The target is a bacterial phosphoglycolate phosphatase.

Target sequence: MHPVLDGKKAIIFDLDGTLVDSFPDIQASINYALRKRGLSELSIEQVMEYVGSGVKVLINGCIPTMSDEEFEAALADFRGYYAQHPVDLSRPYEGVEQALVALSDFALGVLTNKPHGLALEVLKQLNIDHYFKAIFGADSSSALKPDPAAMKQVLDALEAGAEQAVMVGDSWVDAAAAKAAGMQFVLVRTGMWKTVEVNDDMVVLDQIKNLVNI

Starting binder sequence: MLTERERQFLEAKRIARRVALEAGDVEEFRRRFREAIRRAGLPEAYIKRQGERKPHAIFEILRMLARRR

Computed backbone of the complex, before any changes:
């Protein structure tokens, strides 16, 4: 076990870019909506720039819309396509499932800004949903990372205080969420990790599997 | 071949990135972005779409992208 886990009882993971390389399916769903509108497709890098801060930010960054009606139609097209193709190209990062098995003595949770229904479907179809005591994603009334209310919901469900928990994520949103909650943060270099300003005190791992000896 | 909508969208995003690099906080970003969109003659809808809907998240994304070089 990595020393960062000493004295901890709970581990909270981001989904996209942390547990699952989901960017190709997100890209495919954005590009479906663009093609339907006769617009040019985006590269995976262009789409990834807007992943992590909620679906409304993703749509506004990737798809030109001129009214609330156009925005809602684009969002519906994205969600509809993604729901039918949640894991066509998505896979857990190397060693993720083995690490989750090795971490079974911890209360494990997911906190993602991905819509909750899509998050559940991705985890279920990849057969890794059952490792988590709690899975929190976005809905119309939920708080999003880095709002501290988002982390509090997961901590309560895991029956852990912030000092007893670790946030594992890949992006600035995750680092900010951990800081806002007073939690230990672990950065993994599998997703949008270059968006994080790294300092000497930050725990940085190449992959989730480096939390354990596997 | 880019459509007019695509050209305007890309220009609005380019403006947002430039303003995010220059602004010291979210409120300065919002003010300067609105001014820049109007000065460029771009549709007012892009103020909402590219800057005002969840402005904290957009501003932070653009600052992080700028740090990558």
């Amino acid at each position: 076990m990595h020393p960062v886990l000493d004295g901890k009882k709970a581990i909270i993971f981001d989904l996209d870019g942390t547990l699952v390389d989901s960017f190709p399916d997100i890209q495919a769903s954005i590009n479906y909506a663009l093609r339907k509108r006769g617009l040019s497709e985006l590269s995976i890098e262009q789409v990834m720039e807007y992943v992590g801060s909620g679906v409304k930010v993703l749509i506004n960054g990737c798809i030109p819309t001129m009214s609330d009606e156009e925005f809602e139609a684009a969002l519906a097209d994205f969600r509809g396509y993604y729901a039918q193709h949640p894991v066509d190209l998505s896979r857990p990062y190397e060693g993720v499932e083995q690490a989750l098995v090795a971490l079974s003595d911890f209360a494990l949770g997911v906190l993602t800004n991905k819509p909750h229904g899509l998050a559940l479907e991705v985890l279920k179809q990849l057969n890794i949903d059952h490792y988590f005591k709690a899975i929190f994603g976005a809905d119309s009334s939920s708080a999003l990372k880095p709002d501290p209310a988002a982390m509090k919901q997961v901590l309560d469900a895991l029956e852990a205080g912030a000092e007893q928990a670790v946030m594992v994520g890949d992006s600035w949103v995750d680092a900010a969420a951990a800081k806002a909650a007073g939690m230990q943060f672990v950065l993994v270099r599998t997703g949008m990790w270059k968006t994080v300003e790294v300092n000497d005190d930050m725990v940085v791992l190449d992959q989730i599997k480096n939390l354990v000896n596997i | 071949m880019l459509t007019e909508r695509e050209r305007q969208f890309l220009e609005a995003k380019r403006i947002a990135r430039r303003v995010a690099l220059e602004a010291g906080d979210v409120e300065e970003f919002r003010r300067r972005f609105r001014e820049a969109i109007r000065r460029a003659g771009l549709p007012e809808a892009y103020i909402k779409r590219q800057g005002e809907r969840k402005p904290h998240a957009i501003f932070e994304i653009l600052r992080m992208l700028a740090r990558r070089r």

All structures here are computed rather than measured, so every effect on binding is a prediction.

## Round 1: P43L, E60D, L65N

Would a binder carrying P43L, E60D and L65N outcompete the starting design, our first baseline?

Result: No, it is predicted to lose by a wide margin. In the baseline, loop residue P43 rests on target M66, while helix 4 residues E60 and L65 lie against target W172 and E49. The variant finds no reliable placement, so we cannot read its contacts or single out a mutation.

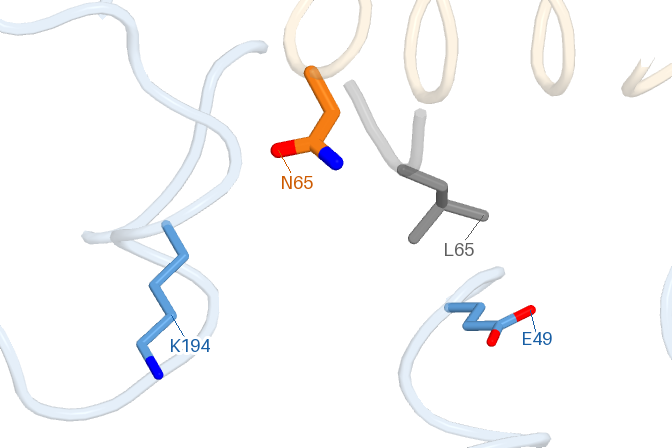
L65N laid onto the baseline's pose near target E49 and K194, with the old side chain gray, the new one orange and target residues blue. Each close-up shows one of several predicted models, with close polar atoms joined by dashes; the description keeps to bonds found in a majority of the models.

## Round 2: R5K

Would swapping the baseline for the R5K variant improve our hit?

Result: No, it is predicted to be a lateral change. Like arginine, lysine at this helix 1 position leans on target P64 and forms a salt bridge with target E70. Either long, positive side chain seems to serve. The baseline keeps R5.

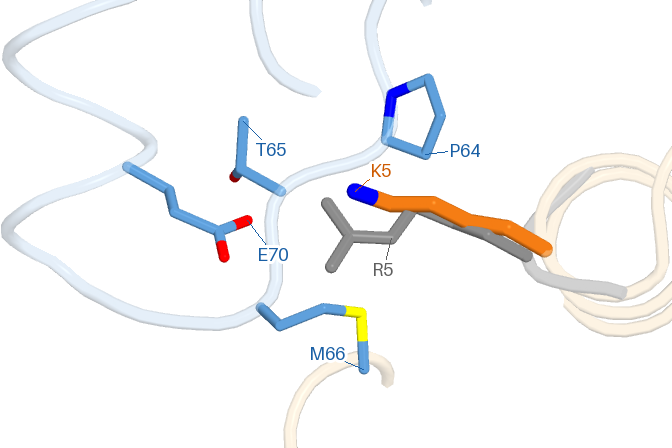
R5K beside target P64, T65, M66 and E70.

## Round 3: L2Q

What is the expected effect of L2Q on binding?

Result: Essentially none is expected. Binder L2, in the opening loop, only grazes target S40, and glutamine makes no lasting contact. The position probably matters little to the interface, and L2 stays.

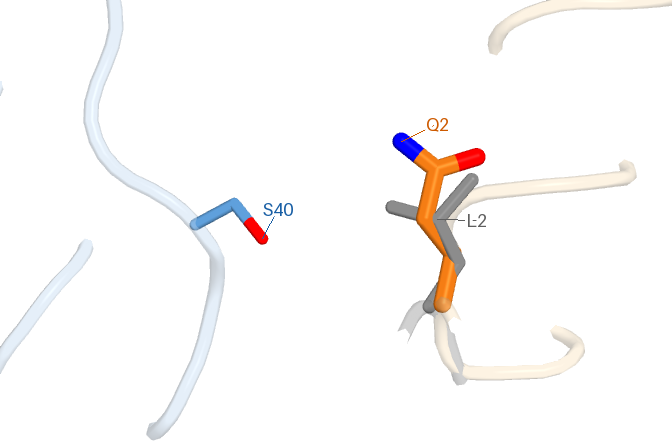
L2Q near target S40.

## Round 4: M64H

Where does the M64H variant stand relative to the baseline?

Result: Ahead in predicted binding, so it becomes the baseline. Methionine in helix 4 touches target T195, and histidine reaches target K194 as well. Its polar ring may suit these polar neighbours, though the added contact is modest.

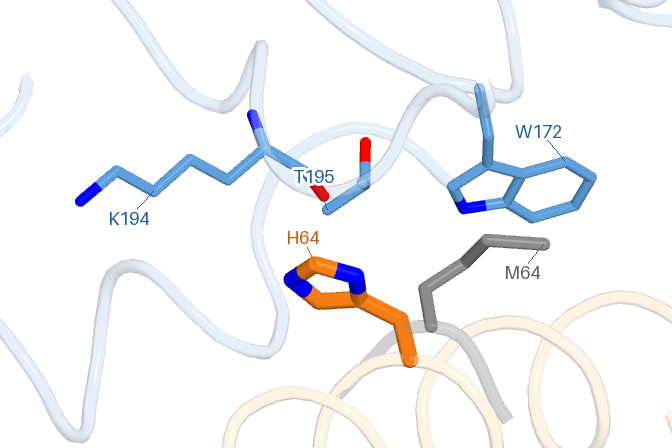
M64H with target W172, K194 and T195.

## Round 5: R49K

Is complex formation favoured or disfavoured by R49K?

Result: Strongly disfavoured in the prediction, so R49 stays. From helix 3, arginine hydrogen-bonds to target N60, T65 and the S67 backbone, touches F71 and pairs with D68. Lysine retains only target N60 and T65, and binder K13, Q50 and K54 also lose contacts. Positive charge alone seems insufficient here; the shape and hydrogen-bonding pattern of the tip may matter more.

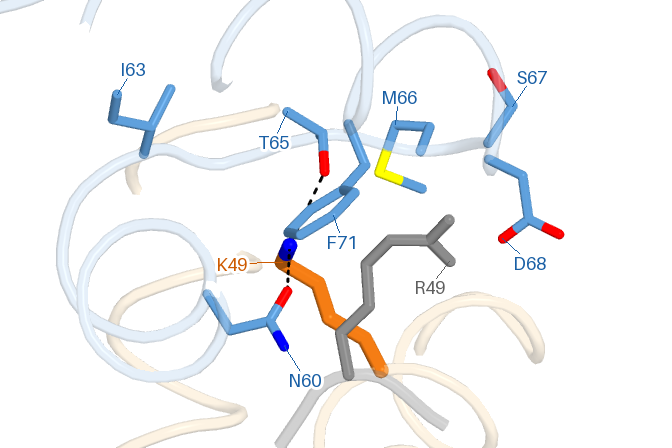
R49K among target residues including N60, T65, S67, D68 and F71.

## Round 6: L10E, E44D, A45Q

Would a variant with L10E, E44D and A45Q outcompete the baseline?

Result: No, it would plausibly lose in the model, and is dropped. Binder positions 10 and 44 make no persistent target contact before or after, and position 45 meets target M66 either way. Binder K13, R49 and K54 each lose a contact, suggesting an indirect effect that the mutated sites' own contacts do not explain.

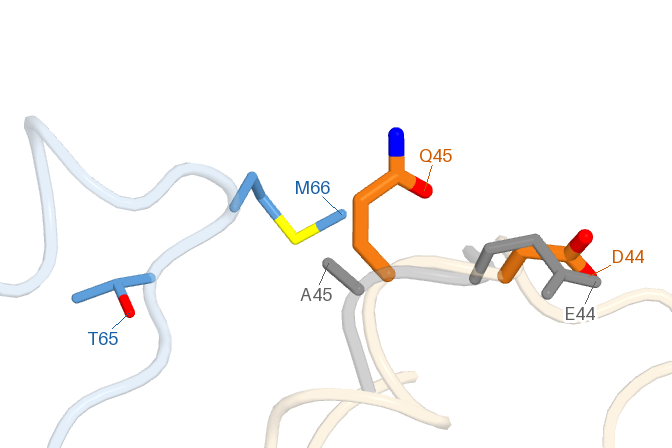
A45Q and E44D near target T65 and M66.

## Round 7: E6A, R49A, H64S

Would adopting E6A, R49A and H64S improve our hit?

Result: No, a setback is predicted, and the baseline stands. Helix 1 residue E6 lies against target L39 and hydrogen-bonds to target S40, whereas alanine merely brushes L39. Binder A49 keeps only a backbone hydrogen bond to target N60, and binder S64 holds target T195 but loses K194. All three shorter side chains give up contacts, so the cost cannot be assigned to one.

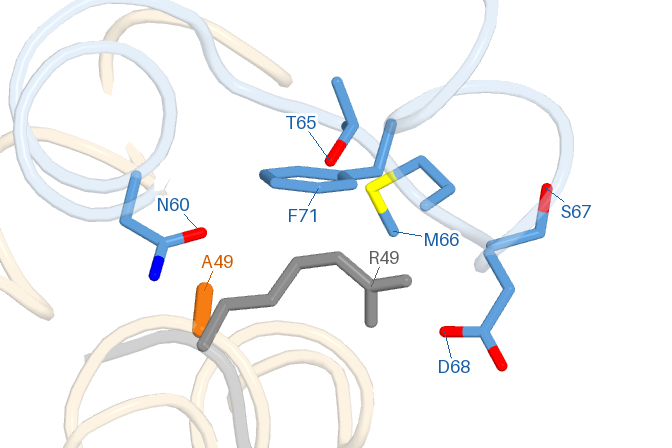
R49A among target residues including N60, T65, S67 and D68.

## Round 8: K13R, Q50H, L65P

What should we expect K13R, Q50H and L65P to do to binding?

Result: They are expected to diminish it, and none is kept. In helix 1, R13 gains a salt bridge with target E49 and a hydrogen bond to target Y50, but loses lysine's bond to the target G61 backbone. Binder H50 loses glutamine's bond to the target N60 backbone. Binder P65 leaves target E49, and proline may also distort helix 4. A new salt bridge does not guarantee a net gain.

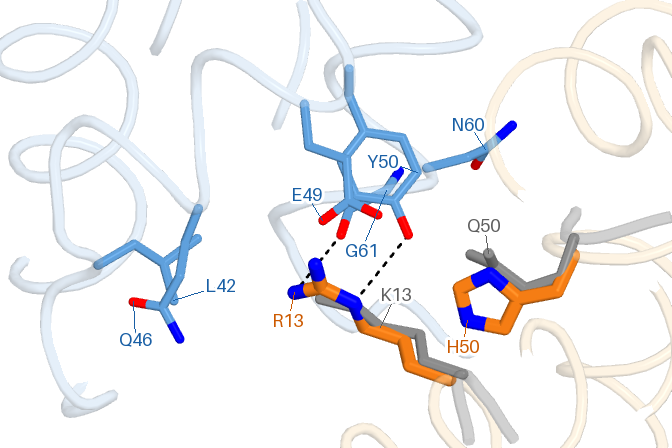
K13R and Q50H near target E49, Y50, N60 and G61.

## Round 9: R17H

Where does R17H place the binder relative to the baseline?

Result: Behind it in predicted binding, so R17 remains. This helix 1 arginine forms a salt bridge with target E49. Histidine, shorter and mostly uncharged, makes no stable contact, and binder K13 and R49 lose contacts too. Target E49 appears to want a positive partner with reach.

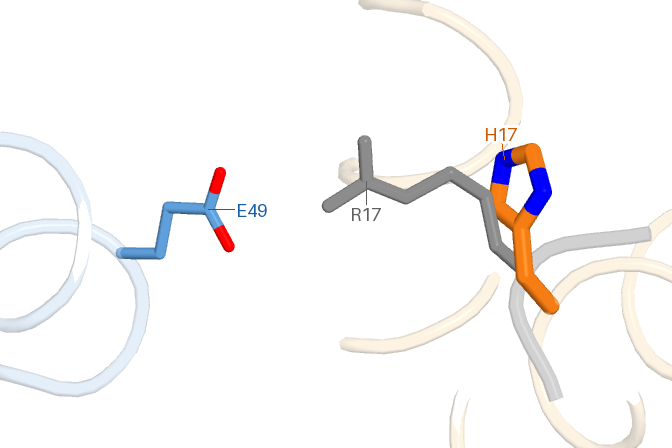
R17H near target E49.

## Round 10: E6G

Does E6G favour or disfavour complex formation?

Result: It is predicted to disfavour it strongly, and E6 is retained. The model cannot place this variant with any certainty. Glycine removes the side chain that meets target L39 and S40 and may also loosen helix 1; either could contribute.

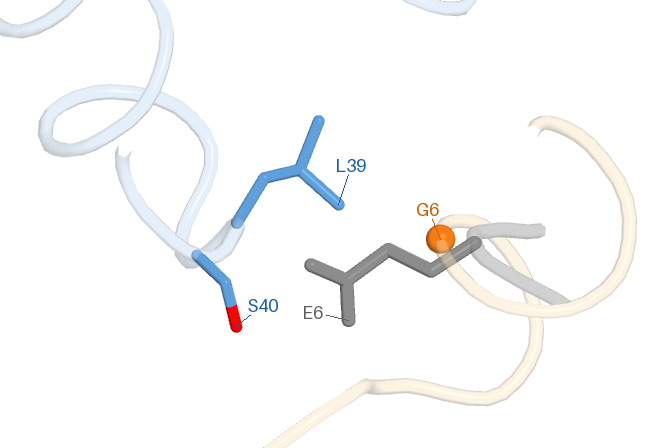
E6G beside target L39 and S40.

## Round 11: E6Q, Q50D, H56L

Could a binder with E6Q, Q50D and H56L outcompete the baseline?

Result: No, it is predicted to lose heavily, and is set aside. Binder Q6 still reaches target L39 and the S40 backbone but loses the bond to that serine's side chain. Binder D50 bonds to the side chain of target N60 instead of its backbone. In helix 4, L56 gives up histidine's contact with target W172. Binder K13 and K54 lose contacts too, and no single cause is isolated.

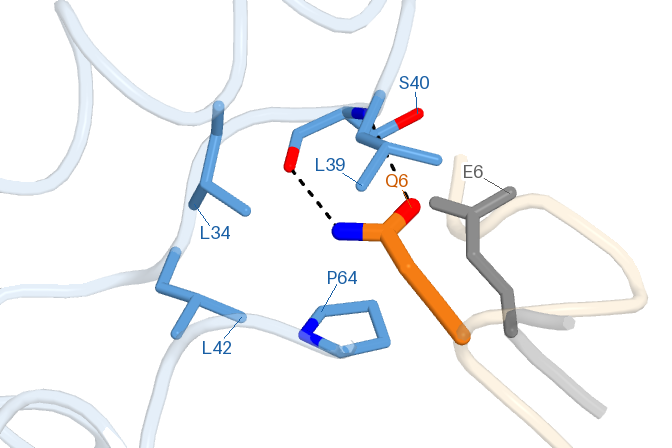
E6Q with target residues including L39, S40 and L42.

## Round 12: R5L, E60Q, I61P

Would switching to R5L, E60Q and I61P improve our hit?

Result: No, the model predicts a setback, so the baseline holds. Binder L5 still touches target P64 but cannot pair with E70. Binder Q60 leaves target W172, while position 61 shifts from target Y50 to W172. The lost salt bridge or a proline within helix 4 could each play a part.

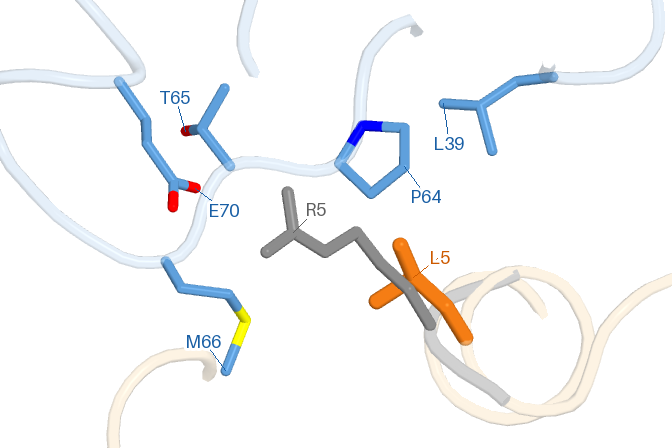
R5L near target P64, M66 and E70.

## Round 13: L62H

How is L62H expected to affect binding?

Result: It is expected to enhance binding, and joins the baseline. Leucine in helix 4 hardly reaches target Y50, but histidine settles against it, although binder K13 loses its own contact there. A flat, polar ring plausibly makes a better partner for tyrosine.

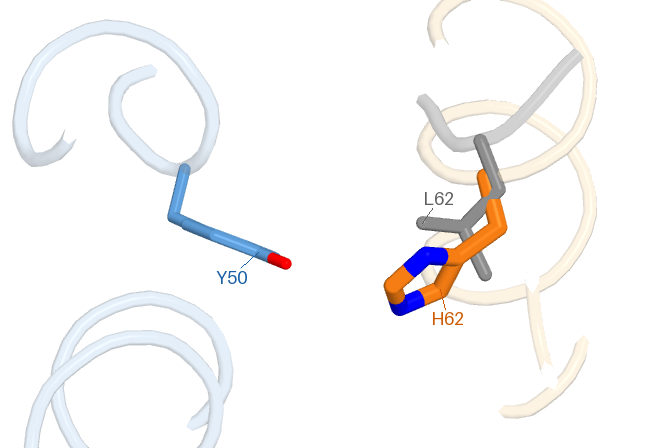
L62H beside target Y50.

## Round 14: R5S, F9W, R53D

Where does a variant with R5S, F9W and R53D stand against the baseline?

Result: About level in predicted binding, so the baseline is unchanged. Binder S5 loses arginine's contacts with target P64, M66 and E70. In helix 1, F9 covers target G61 through P64, and tryptophan keeps all but C62. In helix 3, D53 trades a salt bridge with target D68 for contact with target K56 and a hydrogen bond to N60. Gains and losses may cancel.

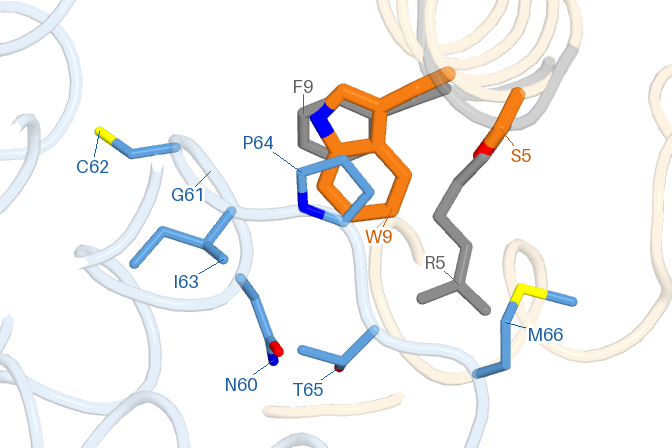
F9W and R5S along target N60 through M66.

## Round 15: H64M

Is complex formation favoured or disfavoured by H64M?

Result: Neither; it is predicted to be about unaffected, and H64 stays. Histidine now touches just target T195, while methionine touches target T195 and W172. The contacts do not fully explain the contrast with round 4, but histidine's advantage seems to depend on the rest of the binder.

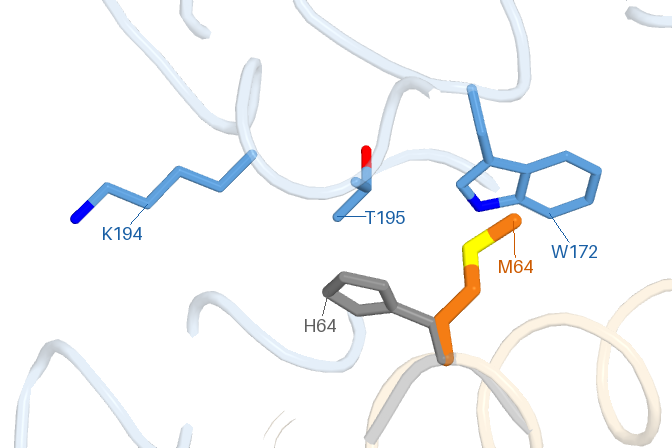
H64M with target W172, K194 and T195.

## Round 16: K54F

Would the K54F variant outcompete the baseline?

Result: Yes, the prediction is that it would, and it becomes the baseline. Lysine, in the loop between helices 3 and 4, touches only target V57. Phenylalanine spreads across target K56, V57, N60 and F71, and binder A57 now meets target V57 too. The ring probably buries more greasy surface, while removing a positive charge near target K56.

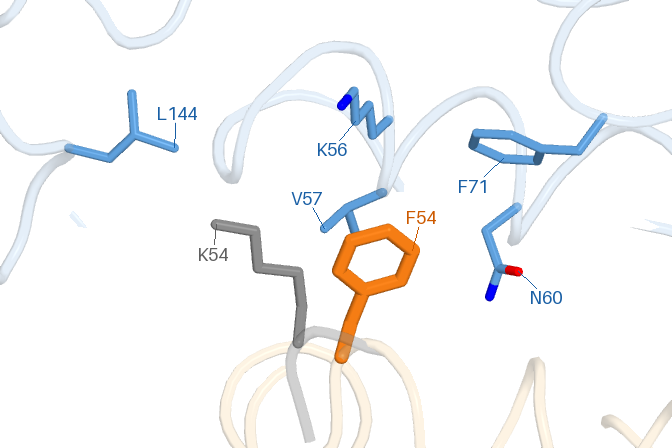
K54F among target K56, V57, N60, F71 and L144.

## Round 17: R5E

Would introducing R5E improve our hit?

Result: No, it is a predicted setback, and R5 stays. Glutamate loses target P64, M66 and E70 and only skims target L39. Since serine is tolerated alongside other mutations in round 14, repulsion from target E70 may add to the cost of the lost contacts.

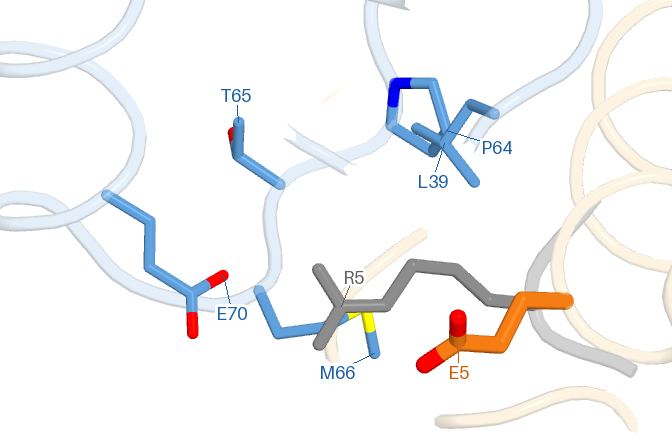
R5E near target L39, P64, M66 and E70.

## Round 18: R49Q, Q50L, I58M

What effect on binding is expected from R49Q, Q50L and I58M?

Result: They are expected to enhance it, and all are kept. Binder Q49 gives up target S67 and the D68 salt bridge but hydrogen-bonds to the backbone of target N60, I63 and T65. Its amide can both donate and accept such bonds, which may suit this exposed backbone. Binder L50 loses its bond to target N60, while helix 4 residue M58 rests against N60, which isoleucine scarcely reached. The credit belongs to the set.

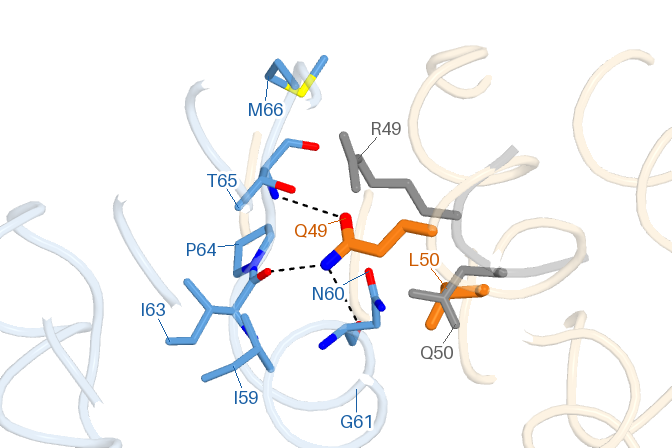
R49Q and Q50L near target N60, G61, I63 and T65.

## What the target wants

The best design carries R49Q, Q50L, K54F, I58M, L62H and M64H, and is predicted to bind far better than the start, with a confidently modelled interface.

Final binder sequence: MLTERERQFLEAKRIARRVALEAGDVEEFRRRFREAIRRAGLPEAYIKQLGERFPHAMFEIHRHLARRR

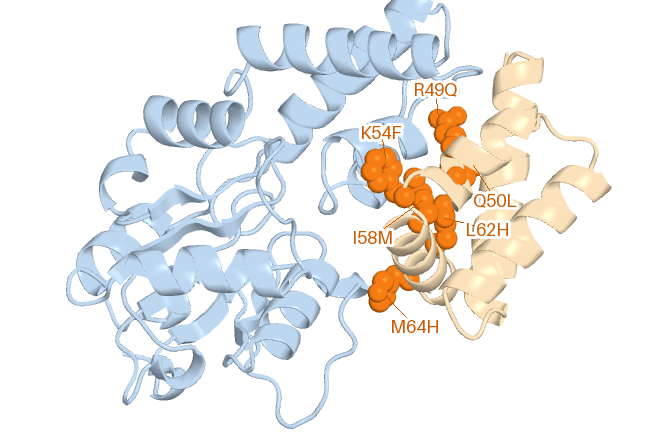
The final complex, with the target pale blue, the binder pale orange and side chains that differ from the start as orange spheres.

On binder helix 1, the predictions favour a long positive side chain at 5 for target E70, glutamate at 6 for target L39 and S40, an aromatic at 9 over target G61 through P64, and arginine at 17 for target E49.

Further along the binder, they favour phenylalanine at 54 against target K56 and V57, and histidine at 62, which in the final model also hydrogen-bonds to target Y50. Glutamine at 49, bonding to the target backbone, does well together with binder L50 and M58. Binder 64 accepts histidine or methionine beside target W172 and T195.

The predictions argue against glutamate at binder position 5, glycine at 6, histidine at 17 and lysine at 49. Prolines in helix 4 also look unfavourable, though they appear only alongside other mutations.